User: The target is a toxin from Bacteroidota, possibly just one domain: MAKIVFTNKAKQDLQQIWNYTYDTWSEKQADKYFEDIIARCNNLEYNFERGKDYSKLIPNLKGVKCNRHIIFYRILAQQVIEIARILHEEMDIENHLIN

The starting binder is a nanobody, numbered sequentially rather than by an antibody scheme: EVQLVESGGGLVQPGGSLRLSCAASGRTSLIQSMAWFRQAPGQEREFVAGINVKSGSTLYADSVRGRFTNSRDNSKNTLYLQMNSLRAEDTAVYYCAANLYAVTGYTFEPSDFDYWGQGTLVTVSS

The predicted pose of the binder on its target:
């Protein structure tokens, strides 16, 4: 079992996703999608080993998909999972991960 | 975008009771967990009681288990801490905290929370 933590950038990514969804559809849809992403992140507590390997971009980086976004995370020592970024699948992933 | 306001602190004799309230406003529908922390002079903030807002599950520090009850009124977005059998060592500033992100349910650390209230002072003295 692993503790889930969020970087400041990942929190900002989530806020931006909420804002975009709110502007495009509705507050109800924005809340729902936010909660779906959070639930997917919490699911990593038990299955963090199954993510796609992104270590060629950043050491120890993995990713899992939630709808149209990819949740990027790192497995840290002592059973901590750090949510590093949450980026739309159509973004220039390498550029957004480095910057 | 979440504001938390504590109330209910005060002076009480050992063995007495107090009920603290924490009113949440703003984007409260996204709150994943809420918790009470306390800080005595010269000490770090200490976890007291937490609640998973979605499941209703509660967790208590060993030092308060059986004496304090954490509860939430979803219709008012208000977290309550009923404190019974108060002791001098319960004297502290009590803080309400909220987290919009992850809830593991195993430990609640101050760094897990992004939103904090101003605190309310509880003094247990004869």
């Amino acid at each position: 079992m692993a503790k889930i933590v969020f970087t400041n950038k990942a929190k900002q990514d989530l806020q931006q996703i909420w804002n975009y969804t709110y502007d495009t559809w509705s507050e109800k849809q924005a809340d729902k999608y936010f909660e779906d992403i959070i639930a997917r992140c919490n699911n990593l507590e038990y299955n963090f080993e199954r993510g796609k390997d992104y270590s060629k971009l950043i050491p120890n980086l993995k990713g899992v998909k939630c709808n149209r976004h990819i949740i990027f995370y790192r497995i840290l020592a002592q059973q901590v999972i750090e949510i590093a970024r949450i980026l739309h699948e159509e973004m220039d992933i390498e550029n957004h991960l480095i910057n | 975008e979440v504001q938390l306001v504590e109330s209910g602190g005060g002076l009480v004799q050992p063995g007495g009771s107090l009920r603290l309230s924490c009113a949440a406003s703003g984007r409260t529908s996204l709150i994943q967990s809420m918790a009470w922390f306390r800080q005595a002079p010269g000490q770090e903030r200490e976890f007291v009681a937490g609640i998973n807002v979605k499941s209703g599950s509660t967790l208590y520090a060993d030092s308060v288990r059986g004496r304090f009850t954490n509860s939430r009124d979803n219709s008012k977005n208000t977290l309550y801490l009923q404190m019974n059998s108060l002791r001098a060592e319960d004297t502290a500033v009590y803080y309400c905290a909220a987290n919009l992100y992850a809830v593991t349910g195993y430990t609640f650390e101050p760094s897990d929370f992004d939103y904090w209230g101003q605190g309310t002072l509880v003094t247990v003295s004869s």

Where does it sit?

Model: It covers a target helical face including Lys11, Leu14, Trp18, Asp31, Phe34 and Ile38, plus a strand carrying Lys3, Ile4 and Phe6, mostly using CDR1 and CDR3. All structures and outcomes here are model predictions, plausible but unmeasured.

User: Binder Gln32 touches target Ile38, and binder Tyr101 packs against target Phe6, Lys11, Leu14 and Ile38. Would Q32V+Y101E be an upgrade?

Model: No, a predicted downgrade, with no reliable pose. Glutamate probably suits that largely hydrophobic patch poorly.

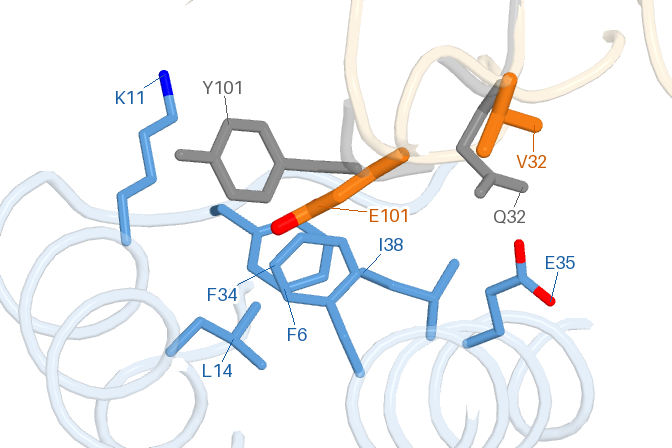
Q32V+Y101E overlaid on the earlier pose near target Phe6, Leu14 and Ile38, with old side chains gray, new ones orange and target residues blue. In every panel, a dashed line is a polar contact in that particular model; a bond that most other predictions lack is treated as absent in the text.

User: Binder Arg27 contacts target Gln15 and Trp18; binder Leu100 touches target Phe34. Is R27K+L100I worse at binding?

Model: No, it's predicted to be better and becomes the best design so far. Lys27 forms salt bridges with target Glu27 and Asp31, plausibly outweighing one lost between binder Lys54 and target Glu35. Ile100 still touches Phe34, and the CDR3 backbone gains hydrogen bonds to target Asn42.

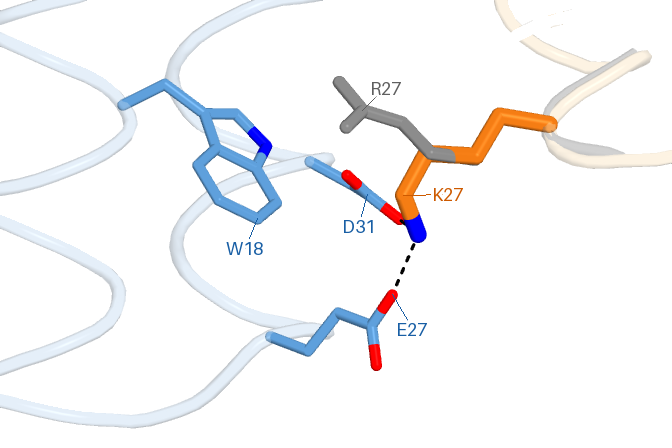
R27K near target Trp18, Glu27 and Asp31, with the old binder overlaid on the new pose.

User: I'm tempted to drop A102V+V103L+D114L. Ala102 touches target Ile4 and Phe6, Val103's backbone bonds to target Asn42, and Asp114 pairs with target Lys11. Would I miss a better binder?

Model: No, predicted binding falls sharply, and the pose is uncertain. Leucine cannot form Asp114's salt bridge, and the other swaps may crowd the loop.

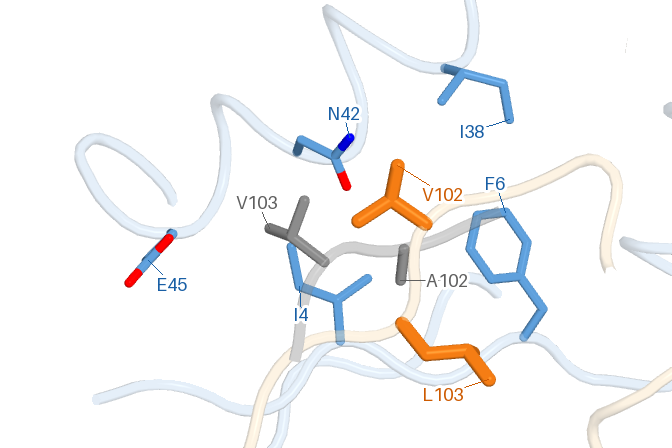
A102V and V103L near target Ile4, Phe6 and Asn42.

User: Leu30 touches target Phe34 and Glu35, Tyr101 covers its patch, and Tyr106 touches target Lys3. After L30M+Y101V+Y106I, does it bind more or less avidly?

Model: Less avidly, the model suggests, without settling on a pose. Valine may be too short to span Tyr101's patch.

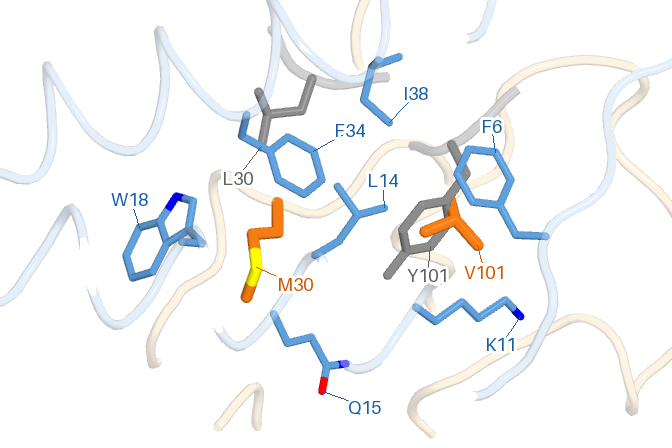
Y101V and L30M near target Phe6, Leu14 and Phe34.

User: Suppose someone tries Q32S+N99T+Y106G+P110E. Gln32 touches target Ile38 and Tyr106 target Lys3; Asn99 and Pro110 lack steady contacts. An upgrade?

Model: Yes, a large predicted upgrade, so it carries forward. Gly106 just grazes target Met1 and Glu45, and the other new residues make no steady contact. The backbone bonds to Asn42 go, while binder Lys27 gains target Trp18, and binder Ser29 and Leu30 gain target Asp31. Glycine might let CDR3 settle differently, but the contacts don't single out a cause.

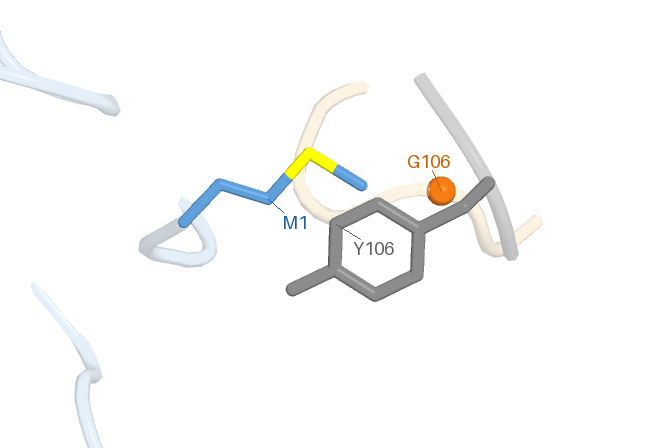
Y106G near target Met1, with the old binder overlaid on the new pose.

User: Ser55 has no steady contact, Ile100 touches target Phe34, and Thr107's backbone bonds to target Lys3. Is S55D+I100V+T107Y worse than the best design so far?

Model: No, it's computed to be better, and these swaps stay too. Asp55 makes no steady contact and Val100 retains Phe34. Tyr107 keeps the backbone bond and adds packing against Lys3, a possible source of the gain.

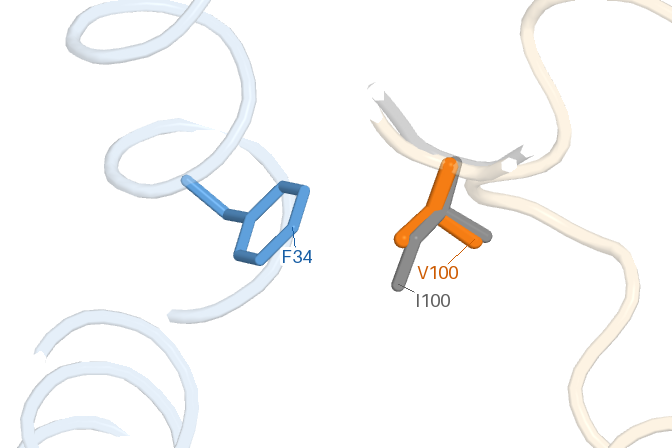
I100V beside target Phe34.

User: Lys27 holds target Trp18, Glu27 and Asp31. Thr104 hydrogen-bonds to target Ala2, Lys3 and Ile4, Gly105's backbone to target Glu45, and Tyr107's to Lys3. Would dropping K27R+T104S+G105S+Y107N mean missing a better binder?

Model: No, modelled binding declines steeply. Arg27 keeps only Trp18, and the other three merely brush the target. Binder Glu109 gains a salt bridge to Lys3, apparently too little to replace the lost bonds.

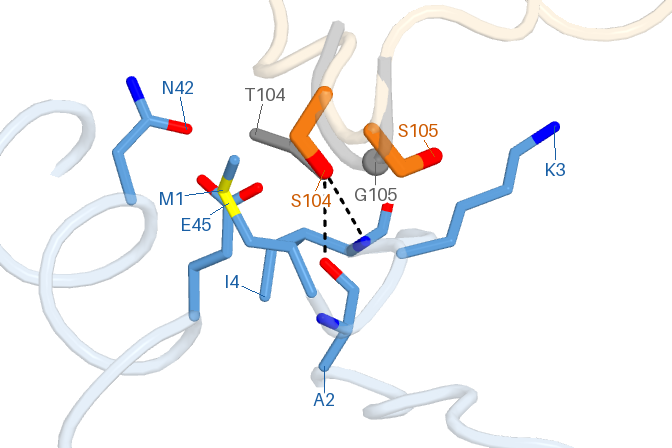
T104S and G105S near target Ala2, Lys3, Ile4 and Glu45.

User: And after K27Y+T104Q+G105E+D114Y, more or less avidly? That replaces the partners of target Glu27, Asp31 and Lys11, and the pair bonding to the target's strand and Glu45.

Model: Much less avidly, by prediction, with no dependable pose. Neither tyrosine can form a salt bridge, and Glu105 could repel target Glu45.

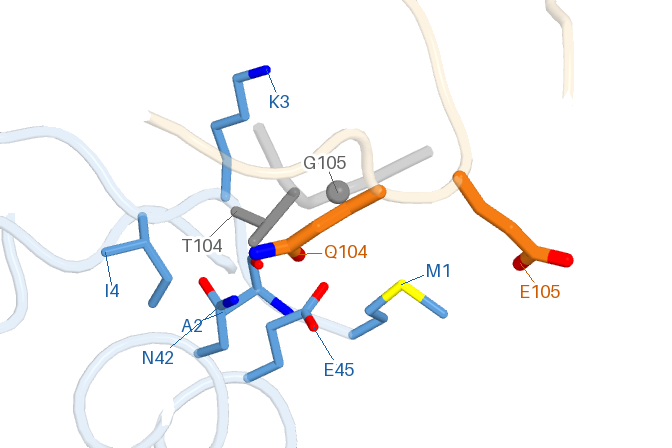
T104Q and G105E overlaid on the earlier pose near target Lys3, Ile4 and Glu45.

User: Would K27M+L30R+A102L+D112Y be an upgrade? Besides Lys27's salt bridges, Leu30 touches target Asp31, Phe34 and Glu35, Ala102 grazes target Ile38 and Asn42, and Asp112 pairs with target Lys3.

Model: No, a major predicted downgrade, and its placement is unclear. Removing complementary charges from both loops probably contributes.

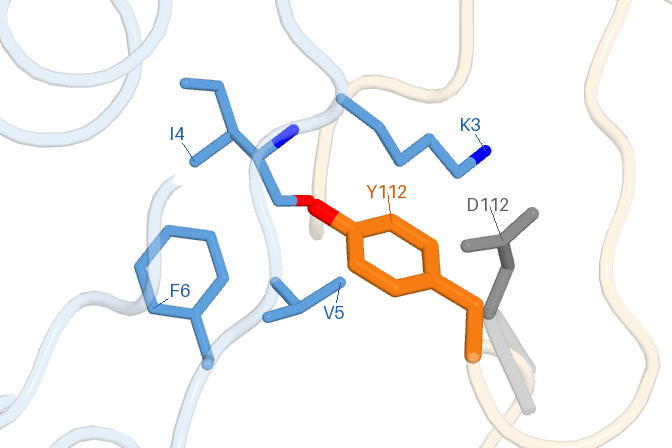
D112Y overlaid on the earlier pose near target Lys3 and Phe6.

User: Lys27, Ser29 and Leu30 all contact target Asp31. Is K27R+S29N+L30I worse at binding?

Model: Yes, worse in the model. Asn29 keeps the hydrogen bond to Asp31, but Ile30 loses target Glu35. Arg27 contacts target Gln15 and Trp18 without either salt bridge, suggesting that geometry matters here as well as charge.

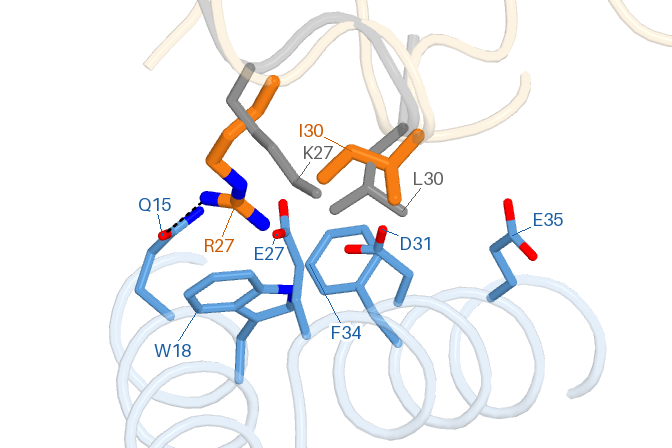
L30I and K27R near target Gln15, Trp18, Asp31 and Phe34.

User: I'm tempted to skip Y101L+T104N. Tyr101 covers the patch around target Leu14; Thr104 bonds to the strand and packs against target Ile4, Asn42 and Glu45. Would I miss anything?

Model: No, expected binding drops heavily, and no convincing pose emerges. Leucine lacks the broad ring and asparagine lacks threonine's methyl group; either could matter.

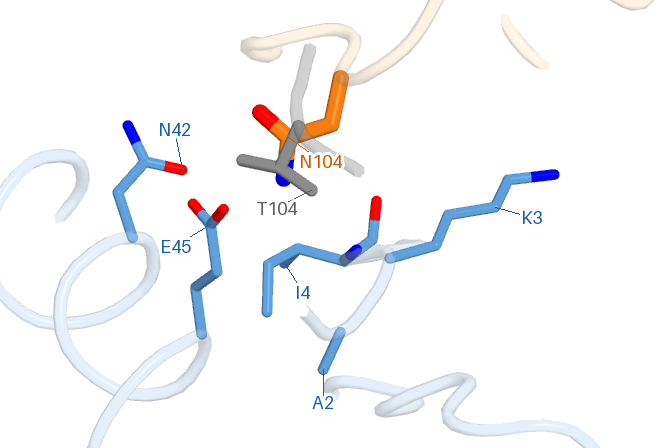
T104N near target Ala2, Ile4 and Asn42.

User: Leu30 rests against target Asp31, Phe34 and Glu35, while Gly106 grazes target Met1. Is binding more or less avid after L30S+G106L?

Model: Far less avid, the prediction says, with the docking unresolved. Serine offers little hydrophobic surface, and leucine may restrict the loop at 106.

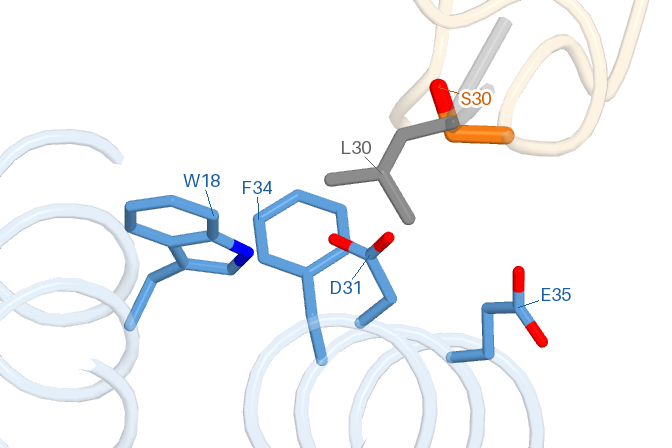
L30S near target Asp31, Phe34 and Glu35.

User: Ser29 bonds to target Asp31, Ala102 grazes target Ile38 and Asn42, and Asp114 pairs with target Lys11. Suppose we use S29R+A102W+D114E. An upgrade?

Model: No, a computed downgrade. Arg29 touches Asp31 and pairs with target Glu35, and Trp102 packs against Asn42. But Glu114 has no steady contact and binder Lys27 loses target Trp18, losses that may outweigh those gains.

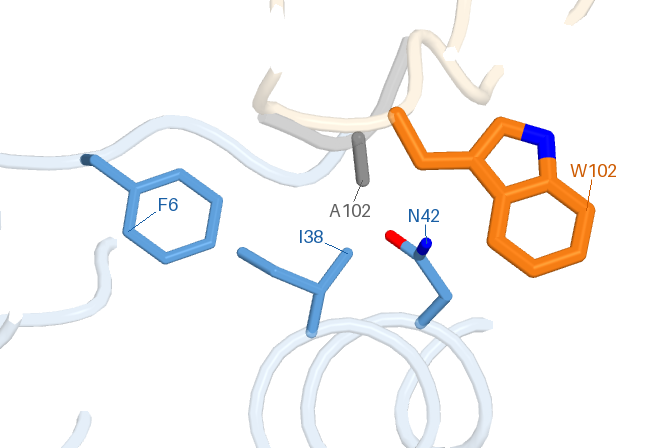
A102W near target Phe6, Ile38 and Asn42.

User: Is L30I+Y101T+E109S worse? Leu30 touches target Phe34, Tyr101 its usual patch, and Glu109 target Lys3.

Model: Yes, predicted to be far worse, with no trustworthy pose. Ile30 appeared earlier in a design that held a pose, so suspicion falls more on losing the ring or Glu109.

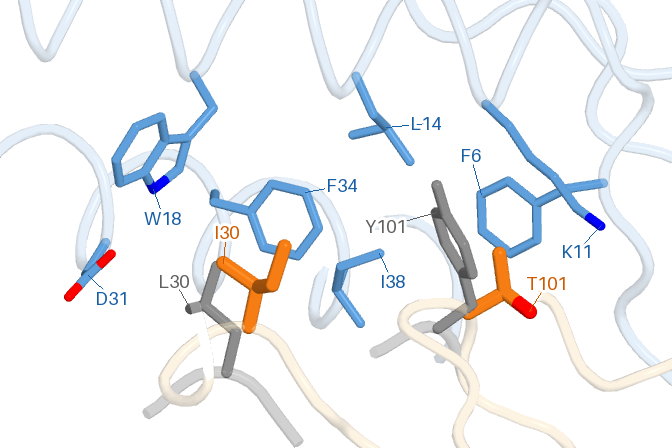
Y101T and L30I near target Phe6, Leu14 and Phe34.

User: Ala102 grazes target Ile38 and Asn42, Gly105's backbone bonds to target Glu45, Gly106 brushes target Met1, and Glu109 touches target Lys3. If I drop A102S+G105I+G106S+E109D, do I miss a better binder?

Model: No, predicted binding weakens greatly. Ser102 bonds to Asn42 and Asp109 pairs with Lys3, but Ile105 and Ser106 make no steady contact, and binder Thr104 loses target Lys3 and Ile4. The glycines may allow the bend that seats Thr104.

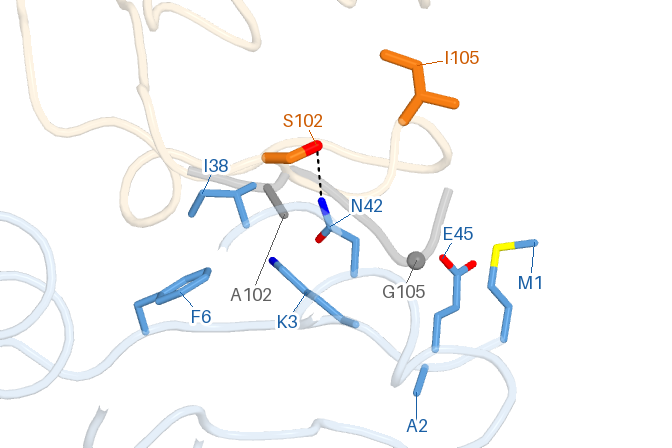
A102S and G105I near target Ile38, Asn42 and Glu45.

User: Leu30 touches target Phe34, while Tyr107 and Asp112 hold target Lys3. More or less avid after L30V+Y107P+D112E?

Model: Much less, according to the model, which cannot place it reliably. Proline has neither an aromatic ring nor a backbone NH, so it may loosen the hold on Lys3.

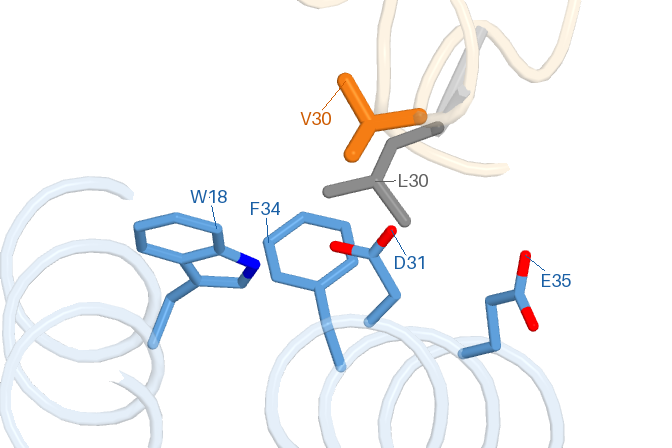
L30V overlaid on the earlier pose near target Asp31 and Phe34.

User: Would L30F+Y107W+E109Y+D114S be an upgrade? Leu30 touches target Phe34, Tyr107 and Glu109 target Lys3, and Asp114 target Lys11.

Model: No, a large predicted downgrade, without a well-defined pose. Three bulkier side chains may crowd the interface, and two acids near target lysines disappear.

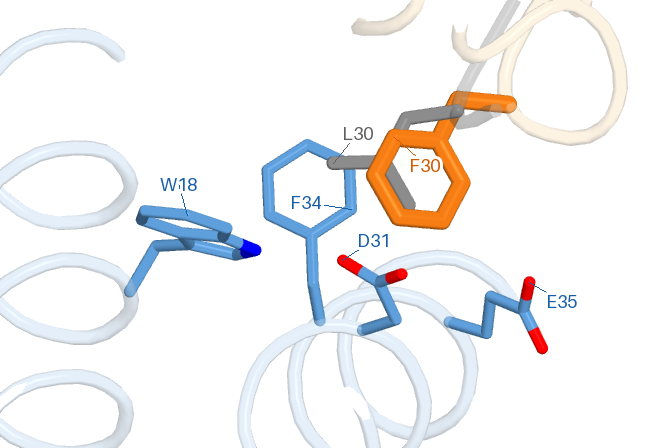
L30F near target Trp18, Asp31 and Phe34.

User: Which design comes out best overall?

Model: The one carrying R27K+Q32S+S55D+N99T+L100V+Y106G+T107Y+P110E, with a confidently modelled interface and far better predicted binding than the start: EVQLVESGGGLVQPGGSLRLSCAASGKTSLISSMAWFRQAPGQEREFVAGINVKDGSTLYADSVRGRFTNSRDNSKNTLYLQMNSLRAEDTAVYYCAATVYAVTGGYFEESDFDYWGQGTLVTVSS

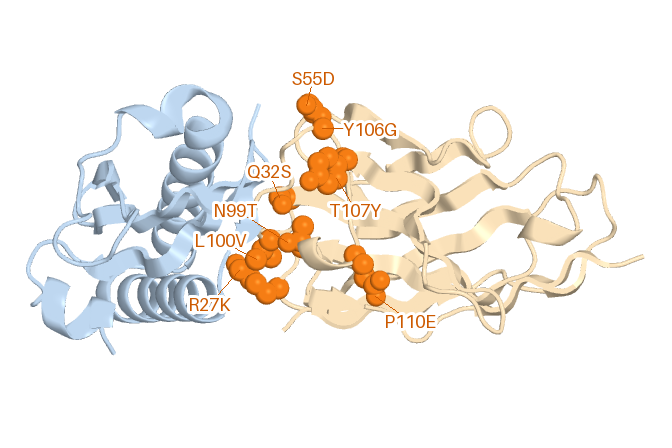
The final complex, with the target pale blue, the binder pale orange and side chains that differ from the start as orange spheres.

User: So what does this target want?

Model: On the helices, the predictions favor binder Lys27 against target Trp18, Glu27 and Asp31, with Ser29 also bonding to Asp31. They favor aliphatic Leu30 and Val100 against target Phe34, and aromatic Tyr101 across target Phe6, Lys11, Leu14 and Ile38.

By the strand, they favor binder Thr104 bonding to the target backbone, glycines at 105 and 106, and Tyr107 and Glu109 against target Lys3. Binder Asp112 and Asp114 complement target Lys3 and Lys11.

They argue against shrinking Tyr101, replacing Leu30 or Thr104, adding bulk at 102, 105 or 106, and neutralizing the salt bridges. Even keeping the charge, with arginine at 27 or glutamate at 114, can lose the pairing. Every candidate combines swaps, so these preferences remain inferences.